User: The target is a bacterial YCII-related domain-containing protein: MSICIDFFYFMKNDPDKIREVVPAHIAYWKNNNFEKYIGGPFADRSGGLISFEAMGLADATAIIEKDPFIVHGLIAEKWIKEWMPEK

The starting binder is this nanobody: EVQLVESGGGLVQPGGSLRLSCAASGFTFKNYVMSWVRQAPGKGLEWIGRITYSGSTAYNPSLKSLVTISRDNSKNTLYLQMNSLRAEDTATYYCARDLWYYYPGPPVSIDGLDYWGQGTTVTVSS

Predicted starting complex, target first:
């Protein structure tokens, strides 16, 4: 039984390293076929929102911790929440 | 390796129109924001606009009425349509891959562009 997860994050102010890591971040989320994935940056590009389905909060956290932004220490703040969208 | 190749430049009369193309290879084109930039002779780089993976566009306000950016993800191709061309539009036109995720400057900044094409030259002259 899967749940919808929102990963909401803000980036550190390290534009050179972010530029270097962005291709890996895109590849990680786009190439792994995460269920119901949708994601992208905020309009002001201070961070982003990624939503996907996982088998629980522990499973989602393990997936998120492999994000190249997290692996390279580029996230200043993050929240991981189960989201119950109306539809 | 990432490659971007512009084409479609040339000589055009004032008031004319031109469509530039940019062929992309070596990366998953549909996953990237793409930008057009130009450089007039003796001038600095001027950002023209960008198009997201979903087709949403943003333009330099000074050029908004002259240009339209589009993409065909099935052909890995980015396009720039230019209309009502003037002598001041004479420039080398570049396509570039745009790493929009962290971009603290104004929307016209080129700092997020990591790979650039060789450029195609447009000359507007009678």
């Amino acid at each position: 039984m899967s749940i919808c997860i929102d990963f909401f994050y803000f980036m550190k102010n390290d534009p050179d390293k972010i530029r270097e890591v962005v291709p890996a971040h895109i590849a990680y989320w786009k190439n792994n076929n995460f269920e119901k994935y949708i994601g992208g940056p905020f309009a002001d590009r201070s961070g982003g929102l990624i939503s996907f389905e996982a088998m629980g909060l522990a499973d989602a956290t393990a997936i998120i911790e492999k994000d190249p932004f997290i692996v390279h220490g580029l996230i200043a703040e993050k929240w991981i929440k189960e989201w119950m969208p109306e539809k | 390796e990432v490659q971007l190749v512009e084409s479609g430049g040339g000589l055009v009369q004032p008031g004319g129109s031109l469509r530039l193309s940019c062929a992309a290879s070596g990366f998953t084109f549909k996953n990237y924001v793409m930008s057009w930039v130009r450089q007039a002779p003796g001038k600095g780089l001027e950002w023209i606009g960008r198009i997201t993976y979903s087709g949403s566009t943003a333009y330099n306000p000074s050029l908004k009425s002259l240009v339209t950016i589009s993409r065909d993800n099935s052909k890995n191709t980015l396009y720039l349509q230019m209309n009502s061309l003037r002598a001041e539009d004479t420039a080398t036109y570049y396509c570039a891959r745009d790493l929009w995720y962290y971009y603290p400057g104004p929307p016209v900044s080129i700092d997020g562009l990591d790979y650039w094409g060789q450029g195609t030259t447009v000359t507007v002259s009678s």

How does it sit on the target?

Model: It has no reliable predicted placement. Every structure and binding effect discussed here is computed, not measured. Residues are numbered sequentially along each chain, not by an antibody scheme. Each mutant is built on and compared with the baseline, the best design so far.

User: What do Leu99Glu and Tyr103Ile do in the binder's CDR3 loop?

Model: This mutant comes out behind in the prediction. It adds a negative charge and removes an aromatic ring, but neither design has dependable contacts to explain the loss.

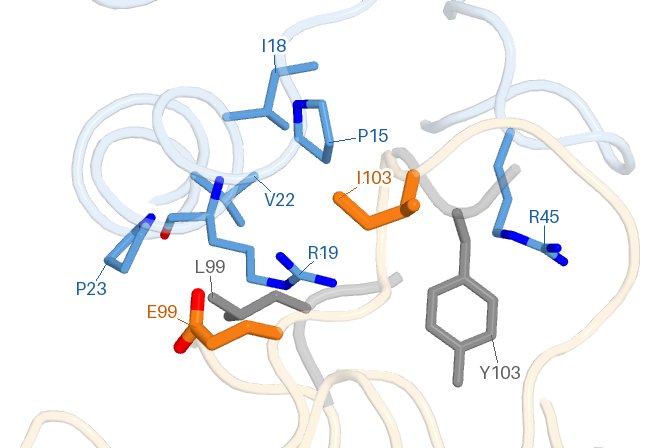
Leu99Glu and Tyr103Ile, old side chains gray and new ones orange, with target residues including Arg19, Val22 and Arg45 in blue. In every panel, a dashed line is a polar contact in that particular model; some don't hold up in repeat predictions, and the text doesn't count them.

User: And Tyr101Glu with Asp114Ser, also in CDR3?

Model: The pair falls behind too. An acid replaces a ring while another acid is removed, and the binder's placement stays uncertain.

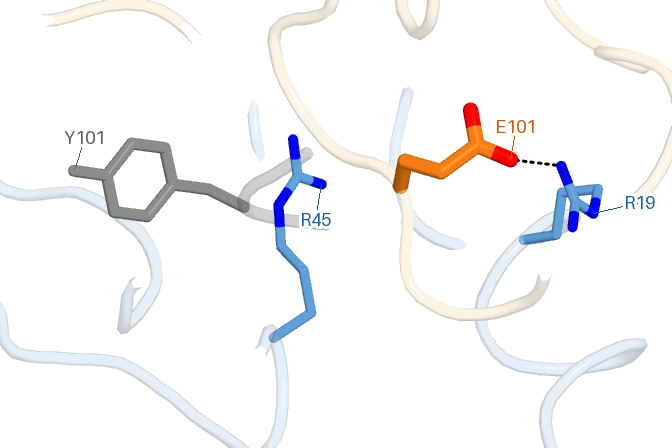
Tyr101Glu with target Arg19 and Arg45, the old binder laid onto the new pose.

User: What about Asn31Trp in CDR1, with Asp114Gln?

Model: The prediction puts it behind. Adding a bulky ring and neutralizing a charge still yields no trustworthy interface.

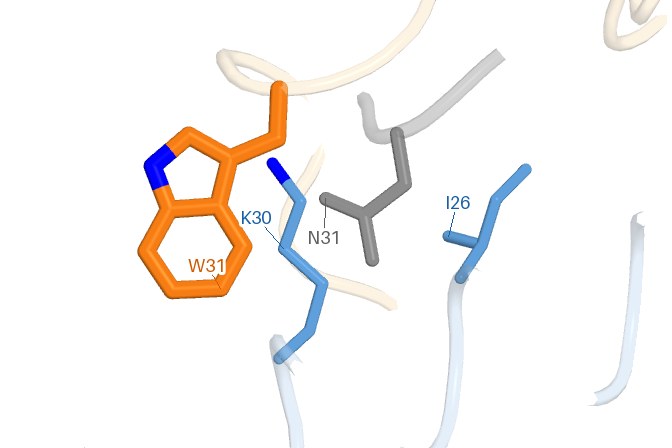
Asn31Trp with target Ile26 and Lys30.

User: How does Arg97Val fare alone?

Model: It comes out behind. A long, positive side chain at the base of CDR3 becomes short and nonpolar, with no reliable contacts to show why that hurts.

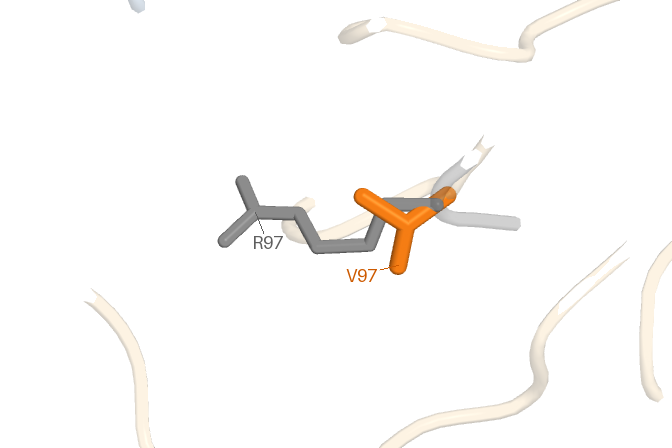
Arg97Val, the old binder laid onto the new pose, with no target residue close enough to draw.

User: And Tyr102Glu with Tyr103Asp?

Model: This mutant lands behind, so the starting design remains the baseline. Two neighboring CDR3 rings become acids, and the pose stays unresolved.

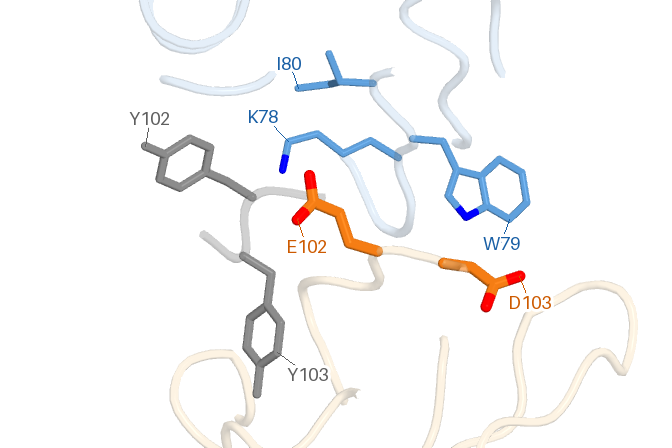
Tyr102Glu and Tyr103Asp with target Lys78, Trp79 and Ile80, the old binder laid onto the new pose.

User: What about Tyr101Leu?

Model: It comes out far ahead in the prediction and becomes the baseline. The binder now has a well-defined pose, with Leu101 resting against target Pro41. Proline's ring offers a nonpolar surface, which plausibly suits leucine better than a side chain ending in tyrosine's hydroxyl or glutamate's charge.

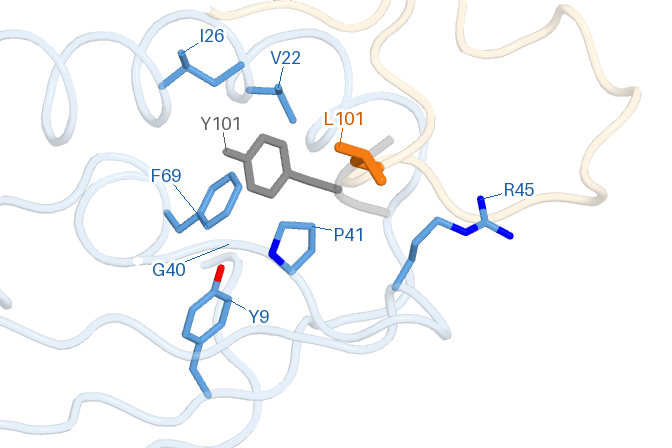
Tyr101Leu with target residues including Tyr9, Pro41, Arg45 and Phe69.

User: What happens with Asn31Leu and Val108Asn?

Model: Together they come out behind. Leu31 lies against target Ile26 and Lys30, as asparagine does, and position 108 in CDR3 makes no lasting target contact either way. Binder Pro104 even gains contact with target Ile18, so the contacts don't explain the loss.

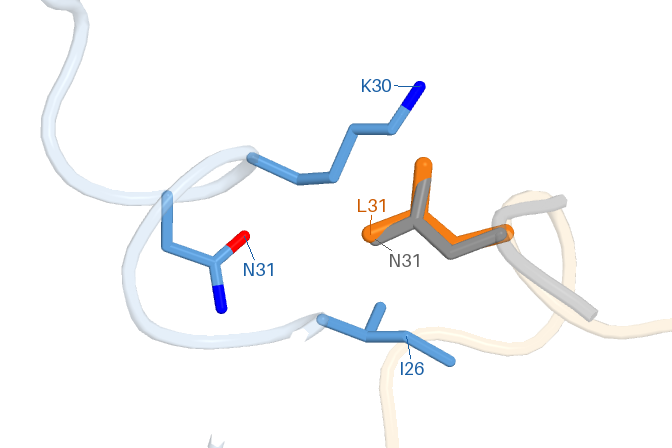
Asn31Leu with the target's Ile26, Lys30 and Asn31.

User: And Asn31Tyr with Tyr32Ala, both in CDR1?

Model: That mutant falls far behind. In the baseline, both residues lean on target Ile26, and Asn31 also meets target Lys30; the mutant has no dependable pose. Alanine may leave Ile26 uncovered, or a ring at 31 may crowd the helix.

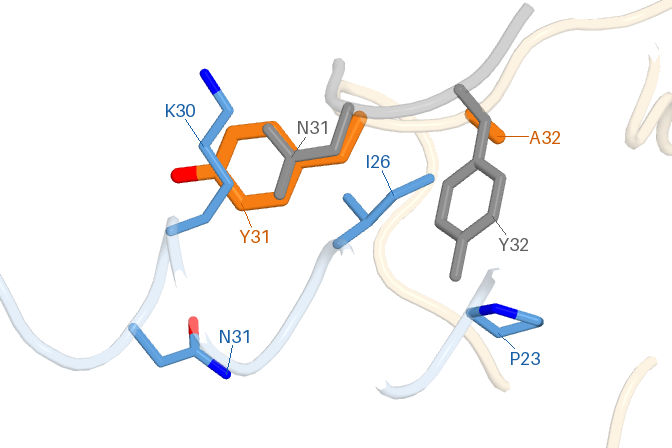
Asn31Tyr and Tyr32Ala with target residues including Pro23, Ile26 and Lys30.

User: How about Lys30Ser with Tyr103Leu?

Model: The prediction puts this pair ahead, and both swaps join the baseline. Binder position 30, in CDR1, has no consistent target contact before or after. Tyr103 lies against target Pro15 and Arg19 and hydrogen-bonds to the latter. Leucine gives up that bond but keeps both neighbors, adds target Ile18, and retains a backbone hydrogen bond to target Arg45. Binder Trp100 loses its own backbone bond to Arg45. A better nonpolar fit may outweigh the lost bonds, though neither swap is tested alone.

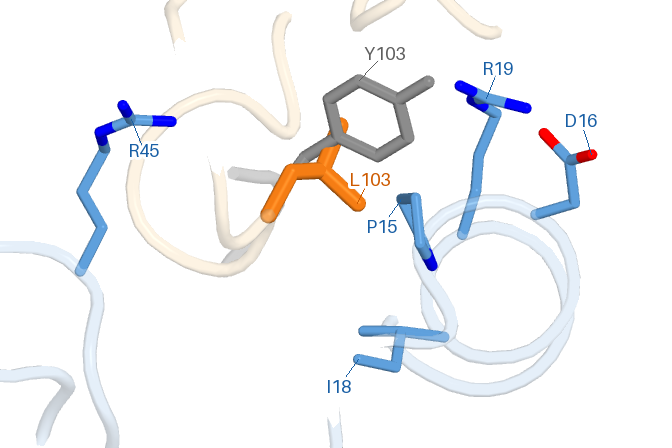
Tyr103Leu with target residues including Pro15, Ile18, Arg19 and Arg45.

User: What do Tyr102Asn and Leu103Ile do?

Model: They come out far behind, and the pose becomes uncertain. The baseline's Tyr102 nestles among target Val22, His25, Ile26, Pro41 and Phe69, a largely nonpolar patch that small, polar asparagine probably cannot fill. Isoleucine branches closer to the backbone than leucine and might also disturb the fit at 103.

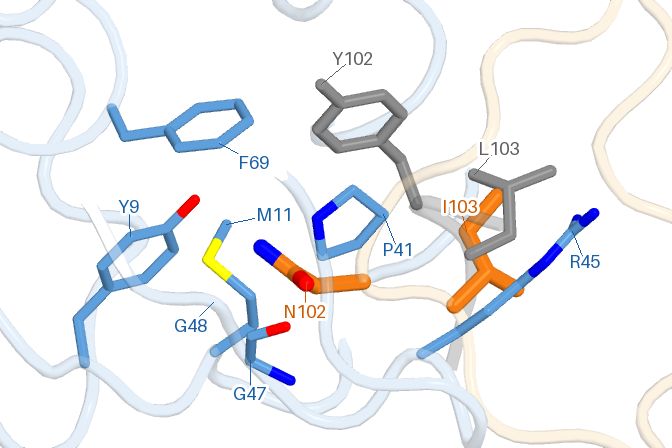
Tyr102Asn and Leu103Ile with target residues including Tyr9, Pro41, Arg45 and Phe69.

User: And Asn31Leu with Leu101Phe?

Model: This mutant comes out ahead, and both swaps carry forward. Phe101 keeps the contact with target Pro41 and extends to Ala43, while binder Trp100 regains its backbone bond to target Arg45. Position 31 still meets target Ile26 and Lys30. Phenylalanine offers a broad surface without a hydroxyl, suggesting that the original tyrosine's drawback is its polar tip. Still, Asn31Leu appears in both a losing and a winning pair, so its own effect is unknown and the credit cannot be divided.

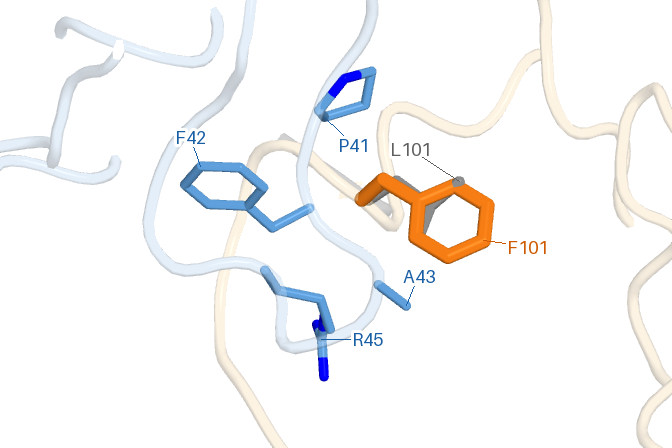
Leu101Phe with target Pro41, Phe42, Ala43 and Arg45.

User: What about Trp100Pro with Tyr102Phe?

Model: The prediction places it far behind, with no settled pose. Trp100 both lies against target Arg45 and makes a backbone bond to it; proline removes the large ring and constrains the backbone. Phe102 keeps a ring for the nonpolar patch but lacks the hydroxyl. Either change could be responsible.

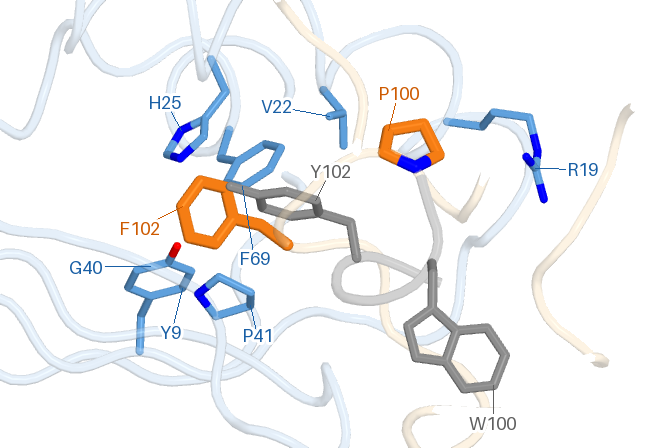
Trp100Pro and Tyr102Phe with target residues including Arg19, Val22, His25 and Pro41.

User: How does Gly105Glu fare?

Model: It comes out far behind. Gly105 in CDR3 makes a backbone hydrogen bond to target Arg45, and with glutamate the binder loses its clear placement. An acid near arginine might look attractive, but the loop probably needs glycine's small size or backbone freedom.

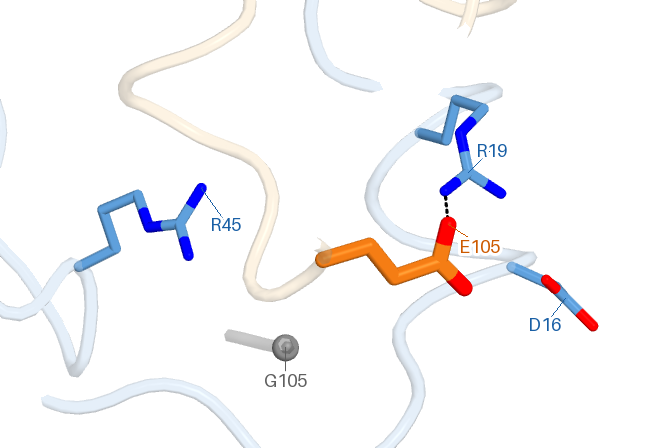
Gly105Glu with target Asp16, Arg19 and Arg45.

User: And Thr28Trp in CDR1, with Pro104Asp in CDR3?

Model: These swaps land far behind, leaving no reliable pose. Thr28 only grazes target Lys30, as Pro104 does target Arg45, so lost contacts explain little. Proline may hold the loop's shape, or tryptophan may be too bulky at the rim.

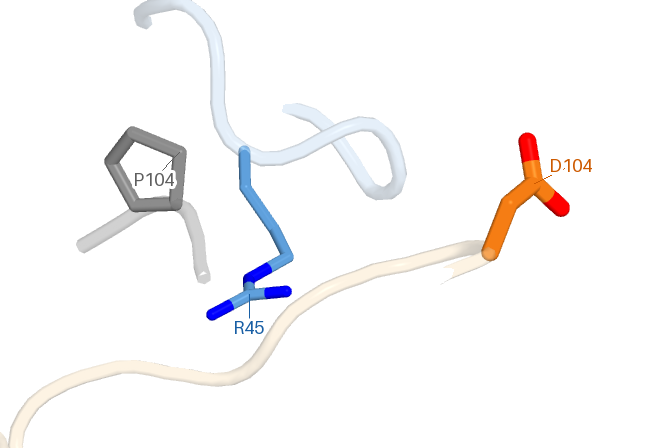
Pro104Asp with target Arg45, the mutant laid onto the earlier design's pose.

User: What happens with Tyr32Ile and Asp114Glu?

Model: The pair falls far behind in the prediction, and its placement is unclear. Tyr32 rests on target Ile26, while Asp114 just brushes target Arg19 and Pro23. Both mutants lacking Tyr32 fare badly, hinting that its ring matters, but each carries a second swap.

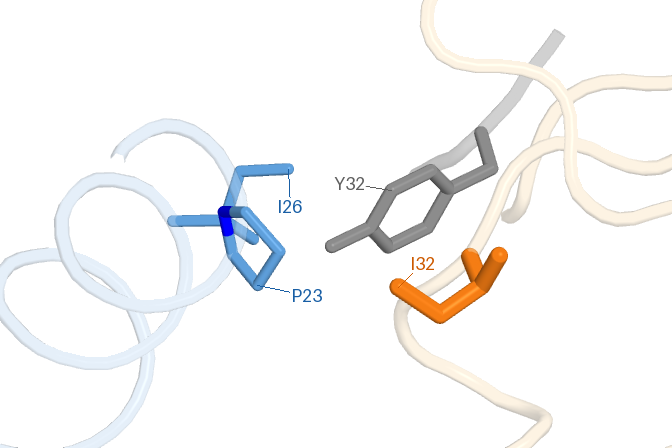
Tyr32Ile with target Pro23 and Ile26.

User: And Tyr102Gln with Gly112Ala?

Model: This mutant comes out far behind, without a dependable pose. Flexible, polar glutamine is probably a poor substitute for Tyr102 in the nonpolar patch. Gly112 hardly reaches target Arg19, though an added methyl group could alter the shape of CDR3.

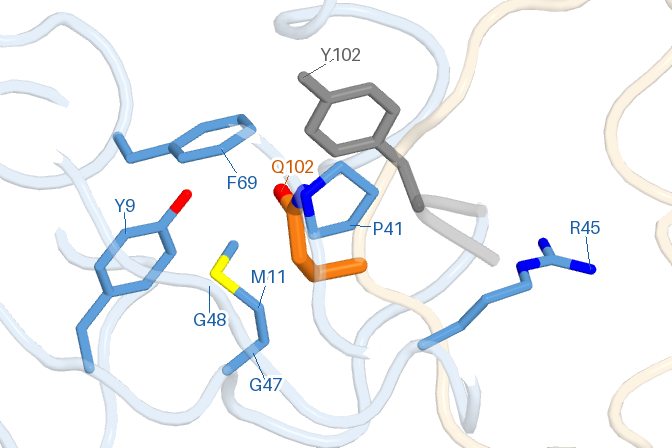
Tyr102Gln with target residues including Tyr9, Pro41, Arg45 and Phe69.

User: Which design is best overall?

Model: The one carrying Lys30Ser, Asn31Leu, Tyr101Phe and Tyr103Leu, which comes out far ahead of the start and has a confidently predicted interface: EVQLVESGGGLVQPGGSLRLSCAASGFTFSLYVMSWVRQAPGKGLEWIGRITYSGSTAYNPSLKSLVTISRDNSKNTLYLQMNSLRAEDTATYYCARDLWFYLPGPPVSIDGLDYWGQGTTVTVSS

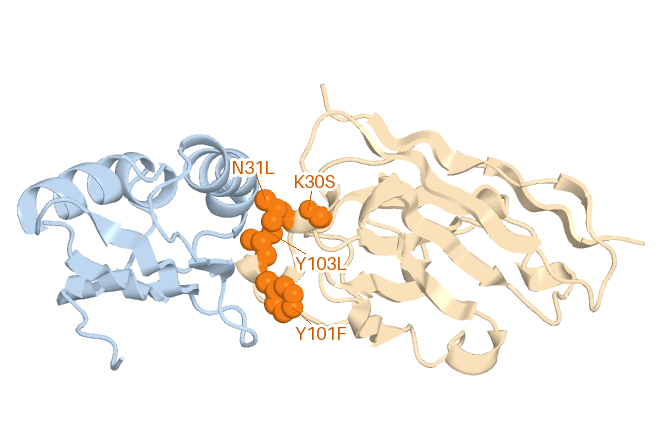
The whole final complex, target pale blue and binder pale orange, with side chains that differ from the start as orange spheres.

User: What does this target want from a binder?

Model: The predictions favor a hydrophobic CDR3 stretch spanning the target's helical surface and the region around its Pro41. That means phenylalanine or leucine at binder position 101 against target Pro41, tyrosine at 102 among target Val22, His25, Ile26, Pro41 and Phe69, and leucine at 103 against target Pro15, Ile18 and Arg19. Binder Leu99 covers target Arg19 and Val22, while Leu31 and Tyr32 in CDR1 cover target Ile26.

Backbone hydrogen bonds link binder Trp100, Leu103 and Gly105 to target Arg45, and binder Asp111 to target Arg19, so loop shape probably matters alongside side-chain chemistry. The clearest evidence favors a fully nonpolar side chain at 101 and keeping glycine at 105. Paired swaps argue more tentatively against putting acids into the hydrophobic stretch, or replacing binder Tyr32, Trp100, Tyr102 or Pro104.